Q: What is the target?

A: A glutaredoxin domain-containing protein from Blepharisma stoltei.

Q: Here is its sequence: MGAYCCSSQEPTRDDFSIENEVKDSNVVVFSKPGCTDSLRAKTLLYSIDALPKVIEVNKRTYYLKEKLKLETKQESFPYVFIAGKFIGGYEELQNQINKGTIQKMLKDENNKQTQ

And here is the starting 87-residue minibinder: GEEEIDKIRDEAEKEVDELAKAVKDPKRKELFYQMYIDFVEDLVDLIEEAEEEGEEEDFDAKEILKELFEDFIKMIKKMKKAAKKKQ

Computed backbone of the complex, before any changes:
């Protein structure tokens, strides 16, 4: 079967950067399949009109987990980034949304785009 | 049983439709329907992961689905309140 050859085509290079992935979107969620907190985080973001860019971390892309852990010091999914800034997981996101912090960060980022 | 899950799923769909109708912006309407689709896909993924592990005899798919649908419905109801205030 061709699985051996196909694995050489995966984006597993050491030059992959979390920072680069989160630059292209104001709302990025690194998610694990079947994770209830990842689902809850996405729903929260929808509730404030934020469409997340979801990056799934699975067996093929598991190297992302080690990079995420190293850069954020967080062990569990999801990893939520707003305007390039690490927020935390579901509970941290919920707390910051309740304070209005996430909404302000997104408003400020949109103002930059109009310049 | 299964009828219970069907009823709560129907309730979730109704709540999403009411939320979409509460806003005028077609992009927001589409966002809310996409949110529901993503939610359902995530539920399917959760069940598939549990079945693949096959070792979790304590896993009760019906109870977990009910709990997640209930959480989703609560969130949608909050969003409906927020949408009406913005109008």
């Amino acid at each position: 079967m061709g699985a051996y050859c196909c694995s050489s085509q995966e984006p597993t290079r050491d030059d992959f950067s979390i920072e680069n992935e989160v630059k292209d979107s104001n709302v990025v969620v690194f998610s694990k399949p079947g994770c209830t907190d990842s689902l809850r985080a996405k729903t929260l973001l929808y509730s404030i009109d934020a469409l997340p860019k979801v990056i799934e971390v699975n067996k093929r892309t598991y190297y992302l987990k080690e990079k995420l852990k190293l850069e954020t010091k967080q062990e569990s999914f999801p990893y939520v980034f707003i305007a390039g800034k690490f927020i935390g997981g579901y509970e941290e996101l919920q707390n910051q949304i309740n304070k209005g912090t996430i909404q302000k960060m997104l408003k400020d980022e949109n103002n930059k785009q109009t310049q | 049983g299964e009828e219970e899950i069907d009823k709560i799923r129907d309730e979730a769909e109704k709540e999403v439709d009411e939320l979409a109708k509460a806003v005028k912006d077609p992009k927001r309407k589409e966002l809310f329907y996409q949110m529901y689709i993503d939610f359902v896909e995530d539920l399917v993924d959760l069940i598939e992961e549990a079945e693949e592990e096959g070792e979790e005899e304590d896993f009760d798919a019906k109870e977990i689905l009910k709990e997640l649908f209930e959480d989703f419905i609560k969130m949608i109801k909050k969003m409906k309140k927020a949408a009406k205030k913005k109008q």

Where does it sit?

A: Every structure and outcome here is computed, not measured. The binder's second and third helices lie against a target helix bearing Leu39, Arg40, Thr43 and Tyr46, and against the loops at either end.

Q: Met35Ser in the binder: keep or toss?

A: Either; predicted binding is about the same, so Met35 stays. On helix 2, both methionine and the smaller serine touch target Tyr46, suggesting that length is dispensable here.

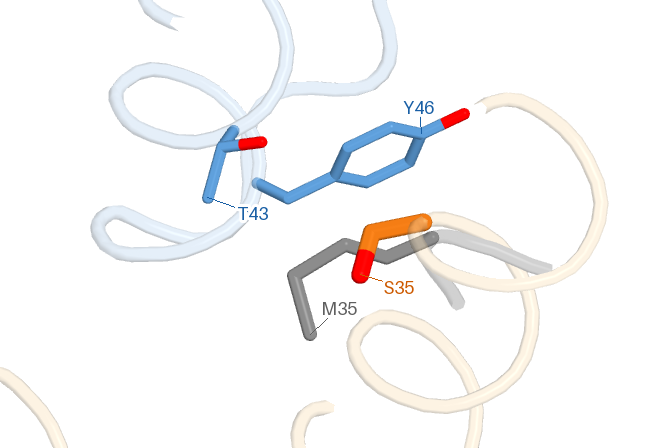
Met35Ser beside target Thr43 and Tyr46, with the old side chain gray, the new one orange and target residues blue. Here and below, any dashes link polar atoms that lie close in one sampled model; some don't hold up in repeat predictions, and the text doesn't count them.

Q: True or false: Asp38His with Lys74Pro would boost predicted affinity.

A: False; it falls. Asp38 on helix 2 hydrogen-bonds to target Tyr46, Lys74 has no lasting target contact, and the mutant cannot be placed reliably. Histidine may lose that bond, or proline may disrupt helix 3.

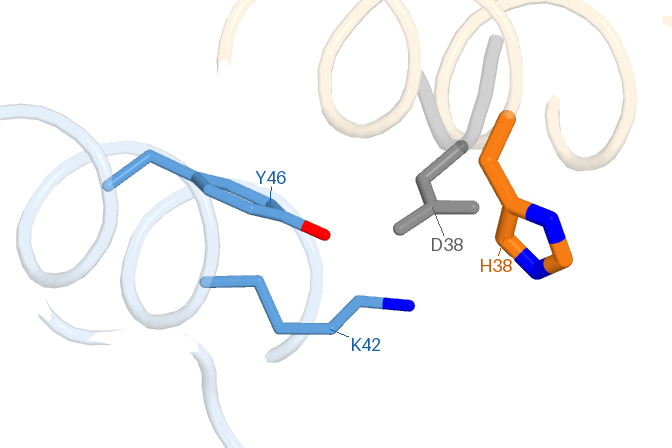
Asp38His overlaid on the earlier pose, near target Lys42 and Tyr46.

Q: What happens to binding with Ala22Leu?

A: It is predicted to stay level, and Ala22 remains. Neither side chain at this helix 1 position engages the target.

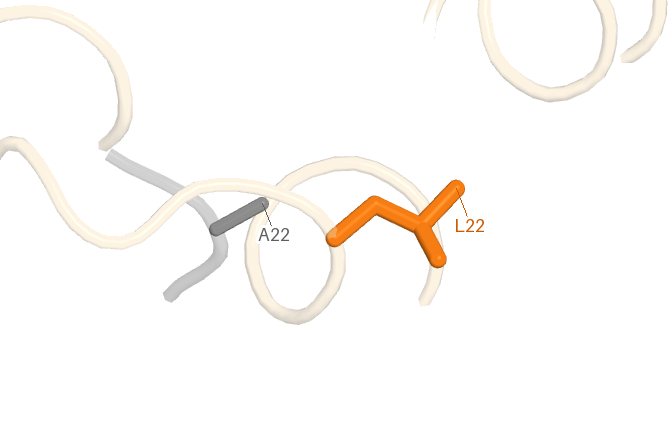
Ala22Leu, with no target residue nearby.

Q: Asp38Glu with Leu68Gln: keep or toss?

A: Toss; modelled binding worsens, with no dependable pose. Glutamate may overshoot the hydrogen bond to target Tyr46, or polar glutamine may spoil helix 3's packing against target Thr36. Their effects cannot be separated.

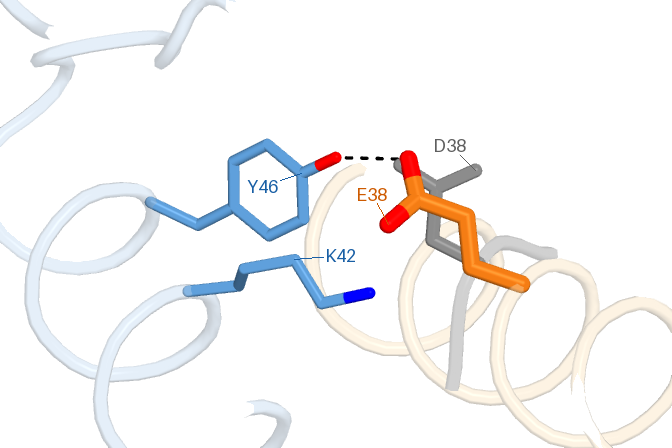
Asp38Glu near target Lys42 and Tyr46.

Q: True or false: Leu43Met would raise computed affinity.

A: False; it stays level, so Leu43 remains. Both side chains only graze target Leu39 from helix 2. Binder Glu53 gains a salt bridge to target Lys59, without evident benefit.

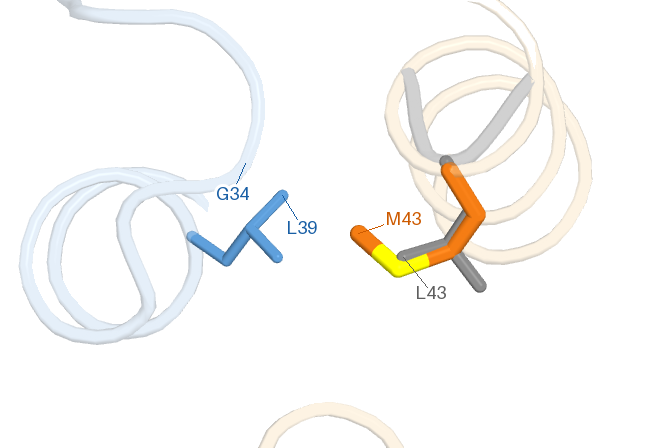
Leu43Met near target Gly34 and Leu39, with the old binder overlaid on the new pose.

Q: What happens when the binder carries Leu46Ala?

A: Binding is predicted to improve, making this the best design so far. Leucine rests against target Gly34, whereas alanine meets target Pro33. A smaller side chain may let helix 2 fit this loop better.

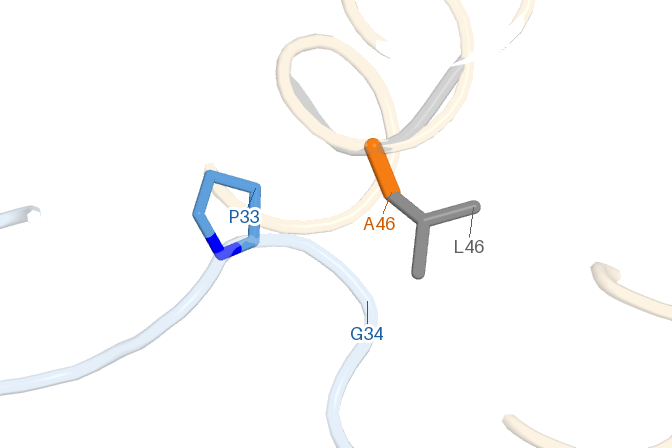
Leu46Ala near target Pro33 and Gly34, with the old binder overlaid on the new pose.

Q: Met35Arg on that design: keep or toss?

A: Toss; predicted binding worsens sharply. Methionine lies against target Tyr46, while the mutant finds no convincing pose. Since serine is tolerated, arginine's bulk or charge, near target Lys42, is the likelier problem than losing methionine.

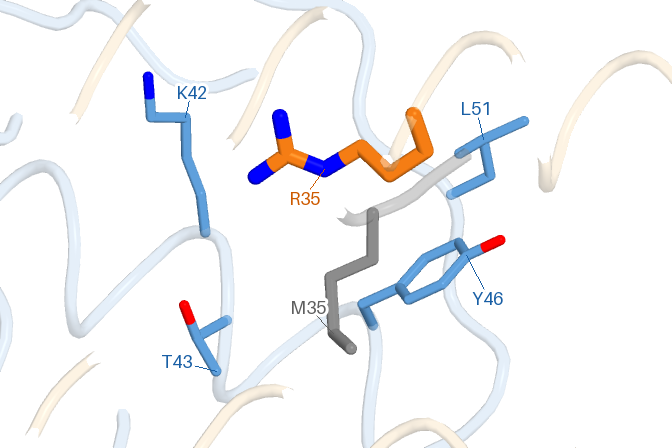
Met35Arg among target Lys42, Thr43, Tyr46 and Leu51.

Q: True or false: Glu53Asp would boost predicted affinity.

A: True, and it carries forward. On helix 2, glutamate simply touches target Lys59, whereas aspartate forms a salt bridge with it, perhaps because the shorter chain positions the charge better. Binder Asp42 also gains a hydrogen bond to target Gly34's backbone.

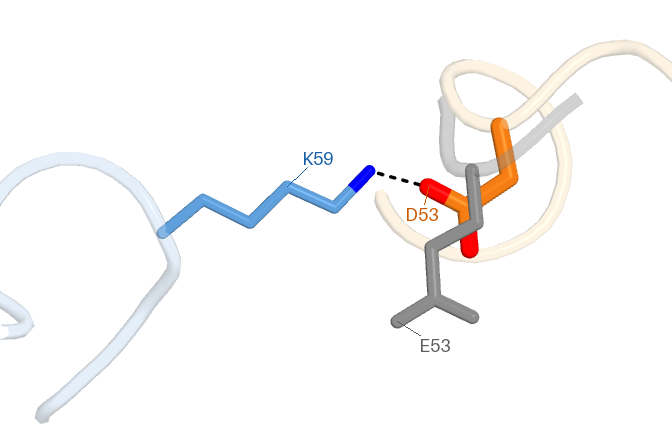
Glu53Asp beside target Lys59.

Q: What does Arg28Ser do to binding?

A: It is expected to deteriorate greatly. Arg28 on helix 2 forms a salt bridge with target Asp49 and hydrogen-bonds to target Ser47's backbone. Serine presumably lacks the necessary reach and charge, and no reliable pose emerges.

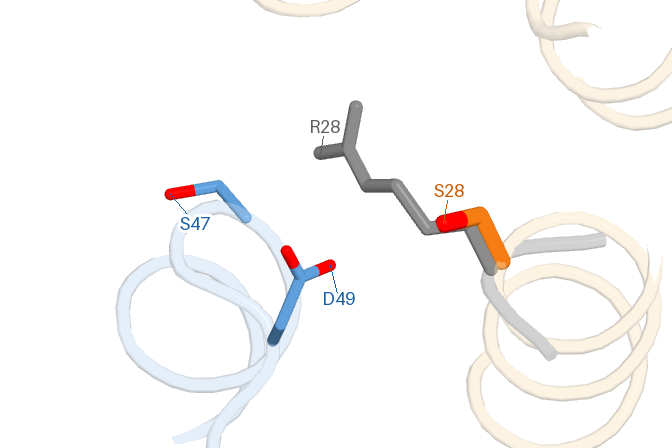
Arg28Ser overlaid on the earlier pose, near target Ser47 and Asp49.

Q: Arg28Tyr: keep or toss?

A: Toss; modelled binding is far worse and the placement uncertain. Tyrosine is large but cannot replace arginine's salt bridge to target Asp49, so bulk alone seems insufficient.

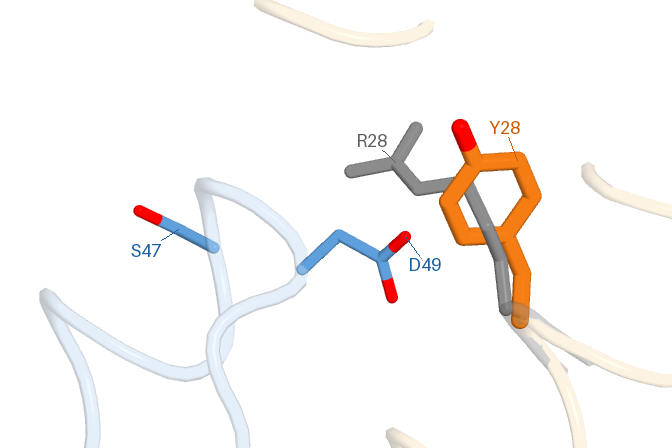
Arg28Tyr near target Ser47 and Asp49.

Q: True or false: Glu52Asp would raise predicted affinity.

A: False; it holds level, and Glu52 stays. From helix 2, glutamate skims target Lys59 and Arg60, aspartate only the former. Binder Glu49 gains contact with target Pro33, while binder Arg28 loses its bond to target Ser47.

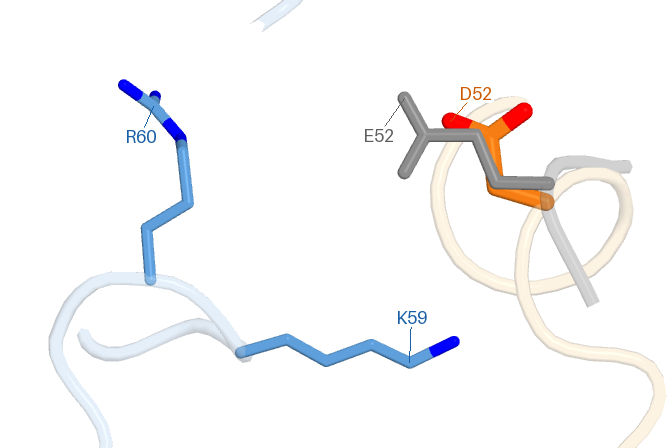
Glu52Asp near target Lys59 and Arg60.

Q: How does binding respond to Leu31Met?

A: It is predicted to weaken. Leucine on helix 2 nestles against target Tyr46, Asp49 and Leu51; methionine retains only the last, suggesting a poorer fit. The hydrogen bonds to target Ser47 and Gly34 also disappear.

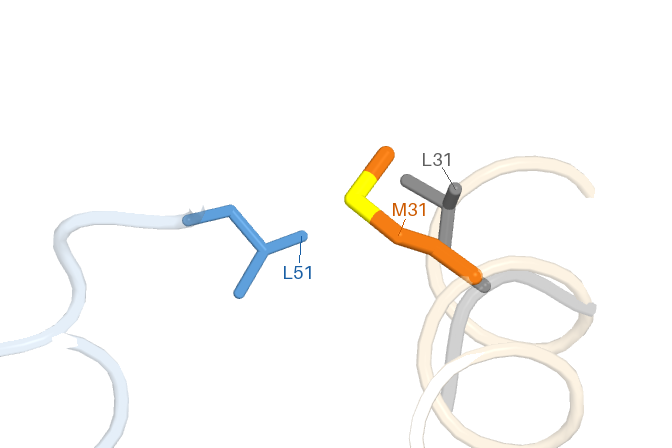
Leu31Met beside target Leu51, with the old binder overlaid on the new pose.

Q: Arg28Glu: keep or toss?

A: Toss; computed binding drops steeply, leaving no trustworthy pose. Glutamate would put a negative charge by target Asp49, arginine's salt-bridge partner. Together with serine and tyrosine, this points to a need for positive charge.

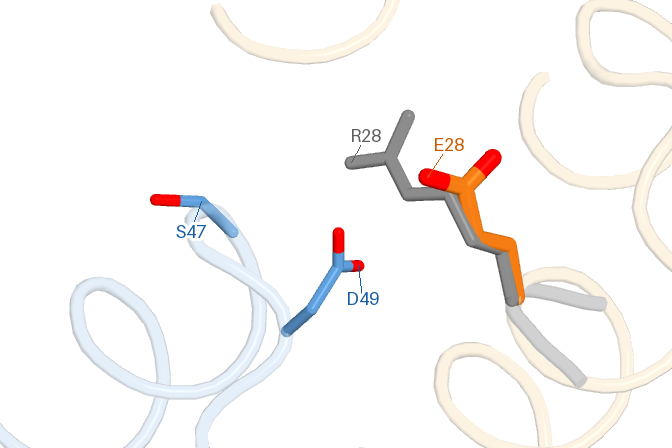
Arg28Glu overlaid on the earlier pose, near target Ser47 and Asp49.

Q: True or false: Leu68Val would boost modelled affinity.

A: False; it goes down. In the best design so far, this helix 3 leucine touches target Gly34 and Leu39. Valine meets target Thr36 and Leu39 instead, and binder Asp42 loses its bond to target Gly34. Valine may be too short to support that loop.

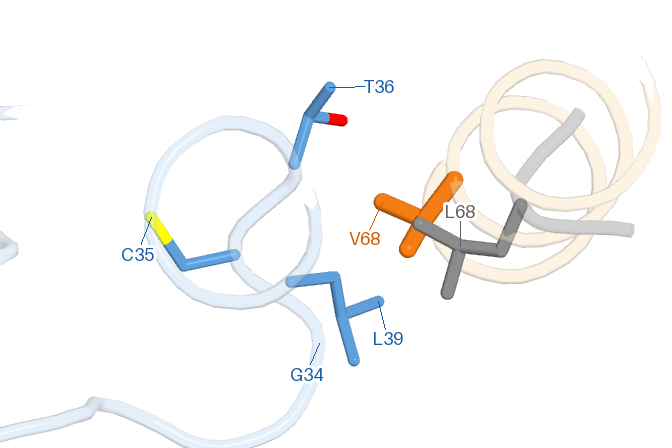
Leu68Val among target Gly34, Cys35, Thr36 and Leu39.

Q: What happens with Asp45Ser?

A: Predicted binding improves, and the substitution is kept. Both residues touch target Pro33 from helix 2, but aspartate sits near the likewise negative target Glu56, whereas serine hydrogen-bonds to it. That exchange apparently outweighs losing hydrogen bonds from binder Arg28 and Glu49 to target Ser47 and Lys59.

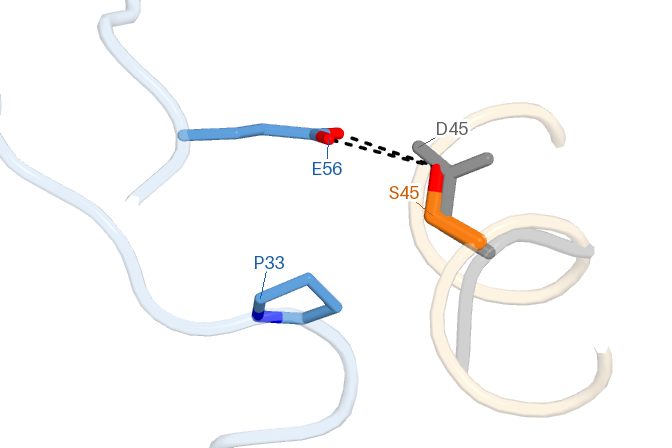
Asp45Ser beside target Pro33 and Glu56.

Q: Leu31Met on this updated design: keep or toss?

A: Toss; predicted binding worsens again. This time methionine preserves leucine's contacts with target Tyr46, Asp49 and Leu51, so the contacts do not explain the decline.

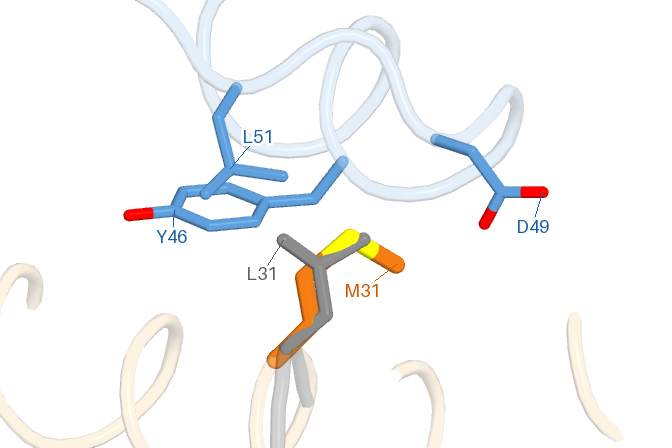
Leu31Met among target Tyr46, Asp49 and Leu51.

Q: True or false: Phe59Pro with Ile64Thr would raise computed affinity.

A: True, and both carry forward. Neither loop position 59 nor helix 3 position 64 steadily contacts the target, before or after. An effect on the binder's own shape is possible, but neither substitution can be credited alone.

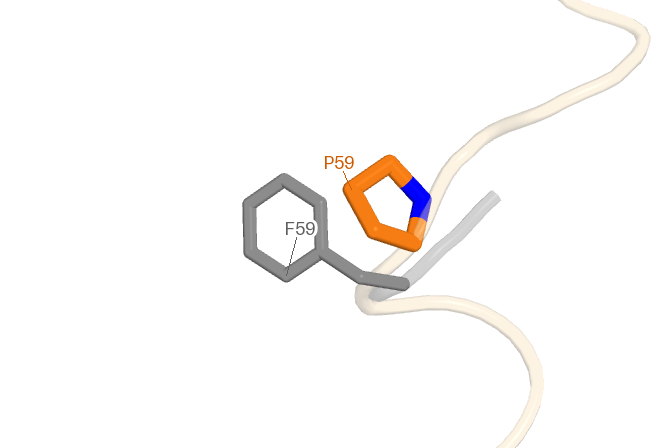
Phe59Pro, with no target residue nearby.

Q: What happens when the binder carries Ala20Val and Asp71Val?

A: Binding is expected to stay level, so neither is adopted. Position 20 on helix 1 stays off the interface. On helix 3, Val71 trades a salt bridge with target Arg40 for broader packing across target Thr36, Leu39 and Arg40. Binder Glu67 and Phe72 gain contacts while binder Asp42 loses some, so the changes may cancel.

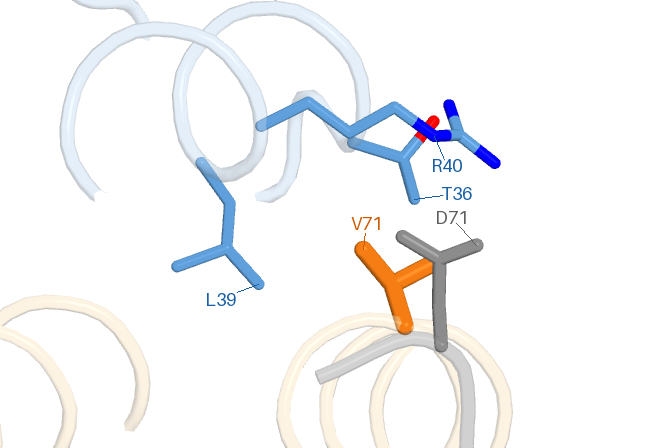
Asp71Val near target Thr36, Leu39 and Arg40.

Q: Glu57Asp: keep or toss?

A: Toss; modelled binding worsens. Neither version of this loop residue holds onto the target, so the effect is presumably indirect. Binder Phe72 gains contact with target Leu39, but binder Asp42 stops packing against target Pro33 and Leu39, as does binder Glu49 against target Lys59.

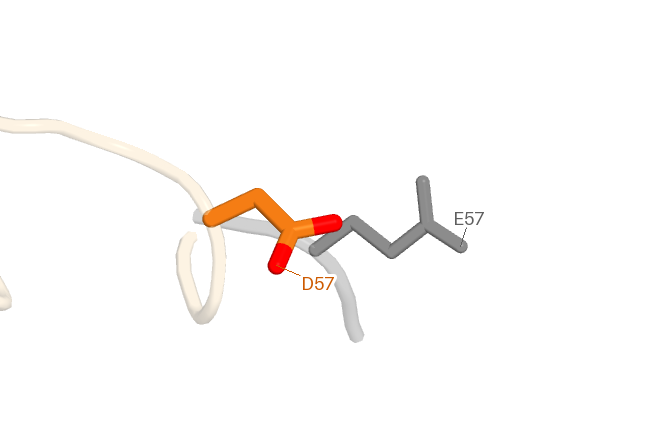
Glu57Asp, with no target residue nearby.

Q: Which design is best overall?

A: The one combining Asp45Ser, Leu46Ala, Glu53Asp, Phe59Pro and Ile64Thr. Its predicted binding is far better than the starting design's, and its interface is modelled with confidence. Its sequence is: GEEEIDKIRDEAEKEVDELAKAVKDPKRKELFYQMYIDFVEDLVSAIEEAEEDGEEEDPDAKETLKELFEDFIKMIKKMKKAAKKKQ

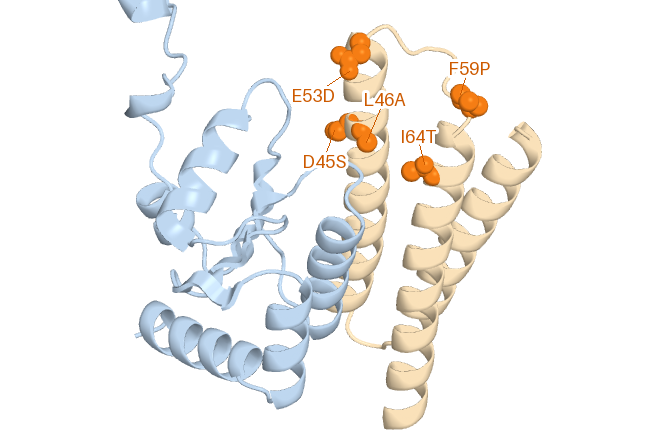
The final complex, with the target pale blue, the binder pale orange and the substituted side chains as orange spheres.

Q: What does this target want from a binder?

A: The predictions favor an interface carried mainly by helix 2. At one end, they want a long, positive Arg28 facing target Asp49, and leucine rather than methionine at 31, against target Tyr46, Asp49 and Leu51. Midway, binder Asp38 hydrogen-bonds to target Tyr46 and binder Asp42 pairs with target Lys42, though neither is tested alone. Position 35 accepts methionine or serine.

Farther along, they favor small residues against target Pro33: alanine at 46, and at 45 a neutral serine that can hydrogen-bond to target Glu56. A short acid at 53 suits target Lys59. On helix 3, leucine is preferred to valine at 68, while the salt bridge from 71 appears replaceable by packing. Binder Pro59 and Thr64 are favored as a pair.

The predictions argue most strongly against replacing Arg28 or putting arginine at 35. They also disfavor an acid at 45 beside target Glu56, and shortening binder Glu57, even though it lies outside the interface.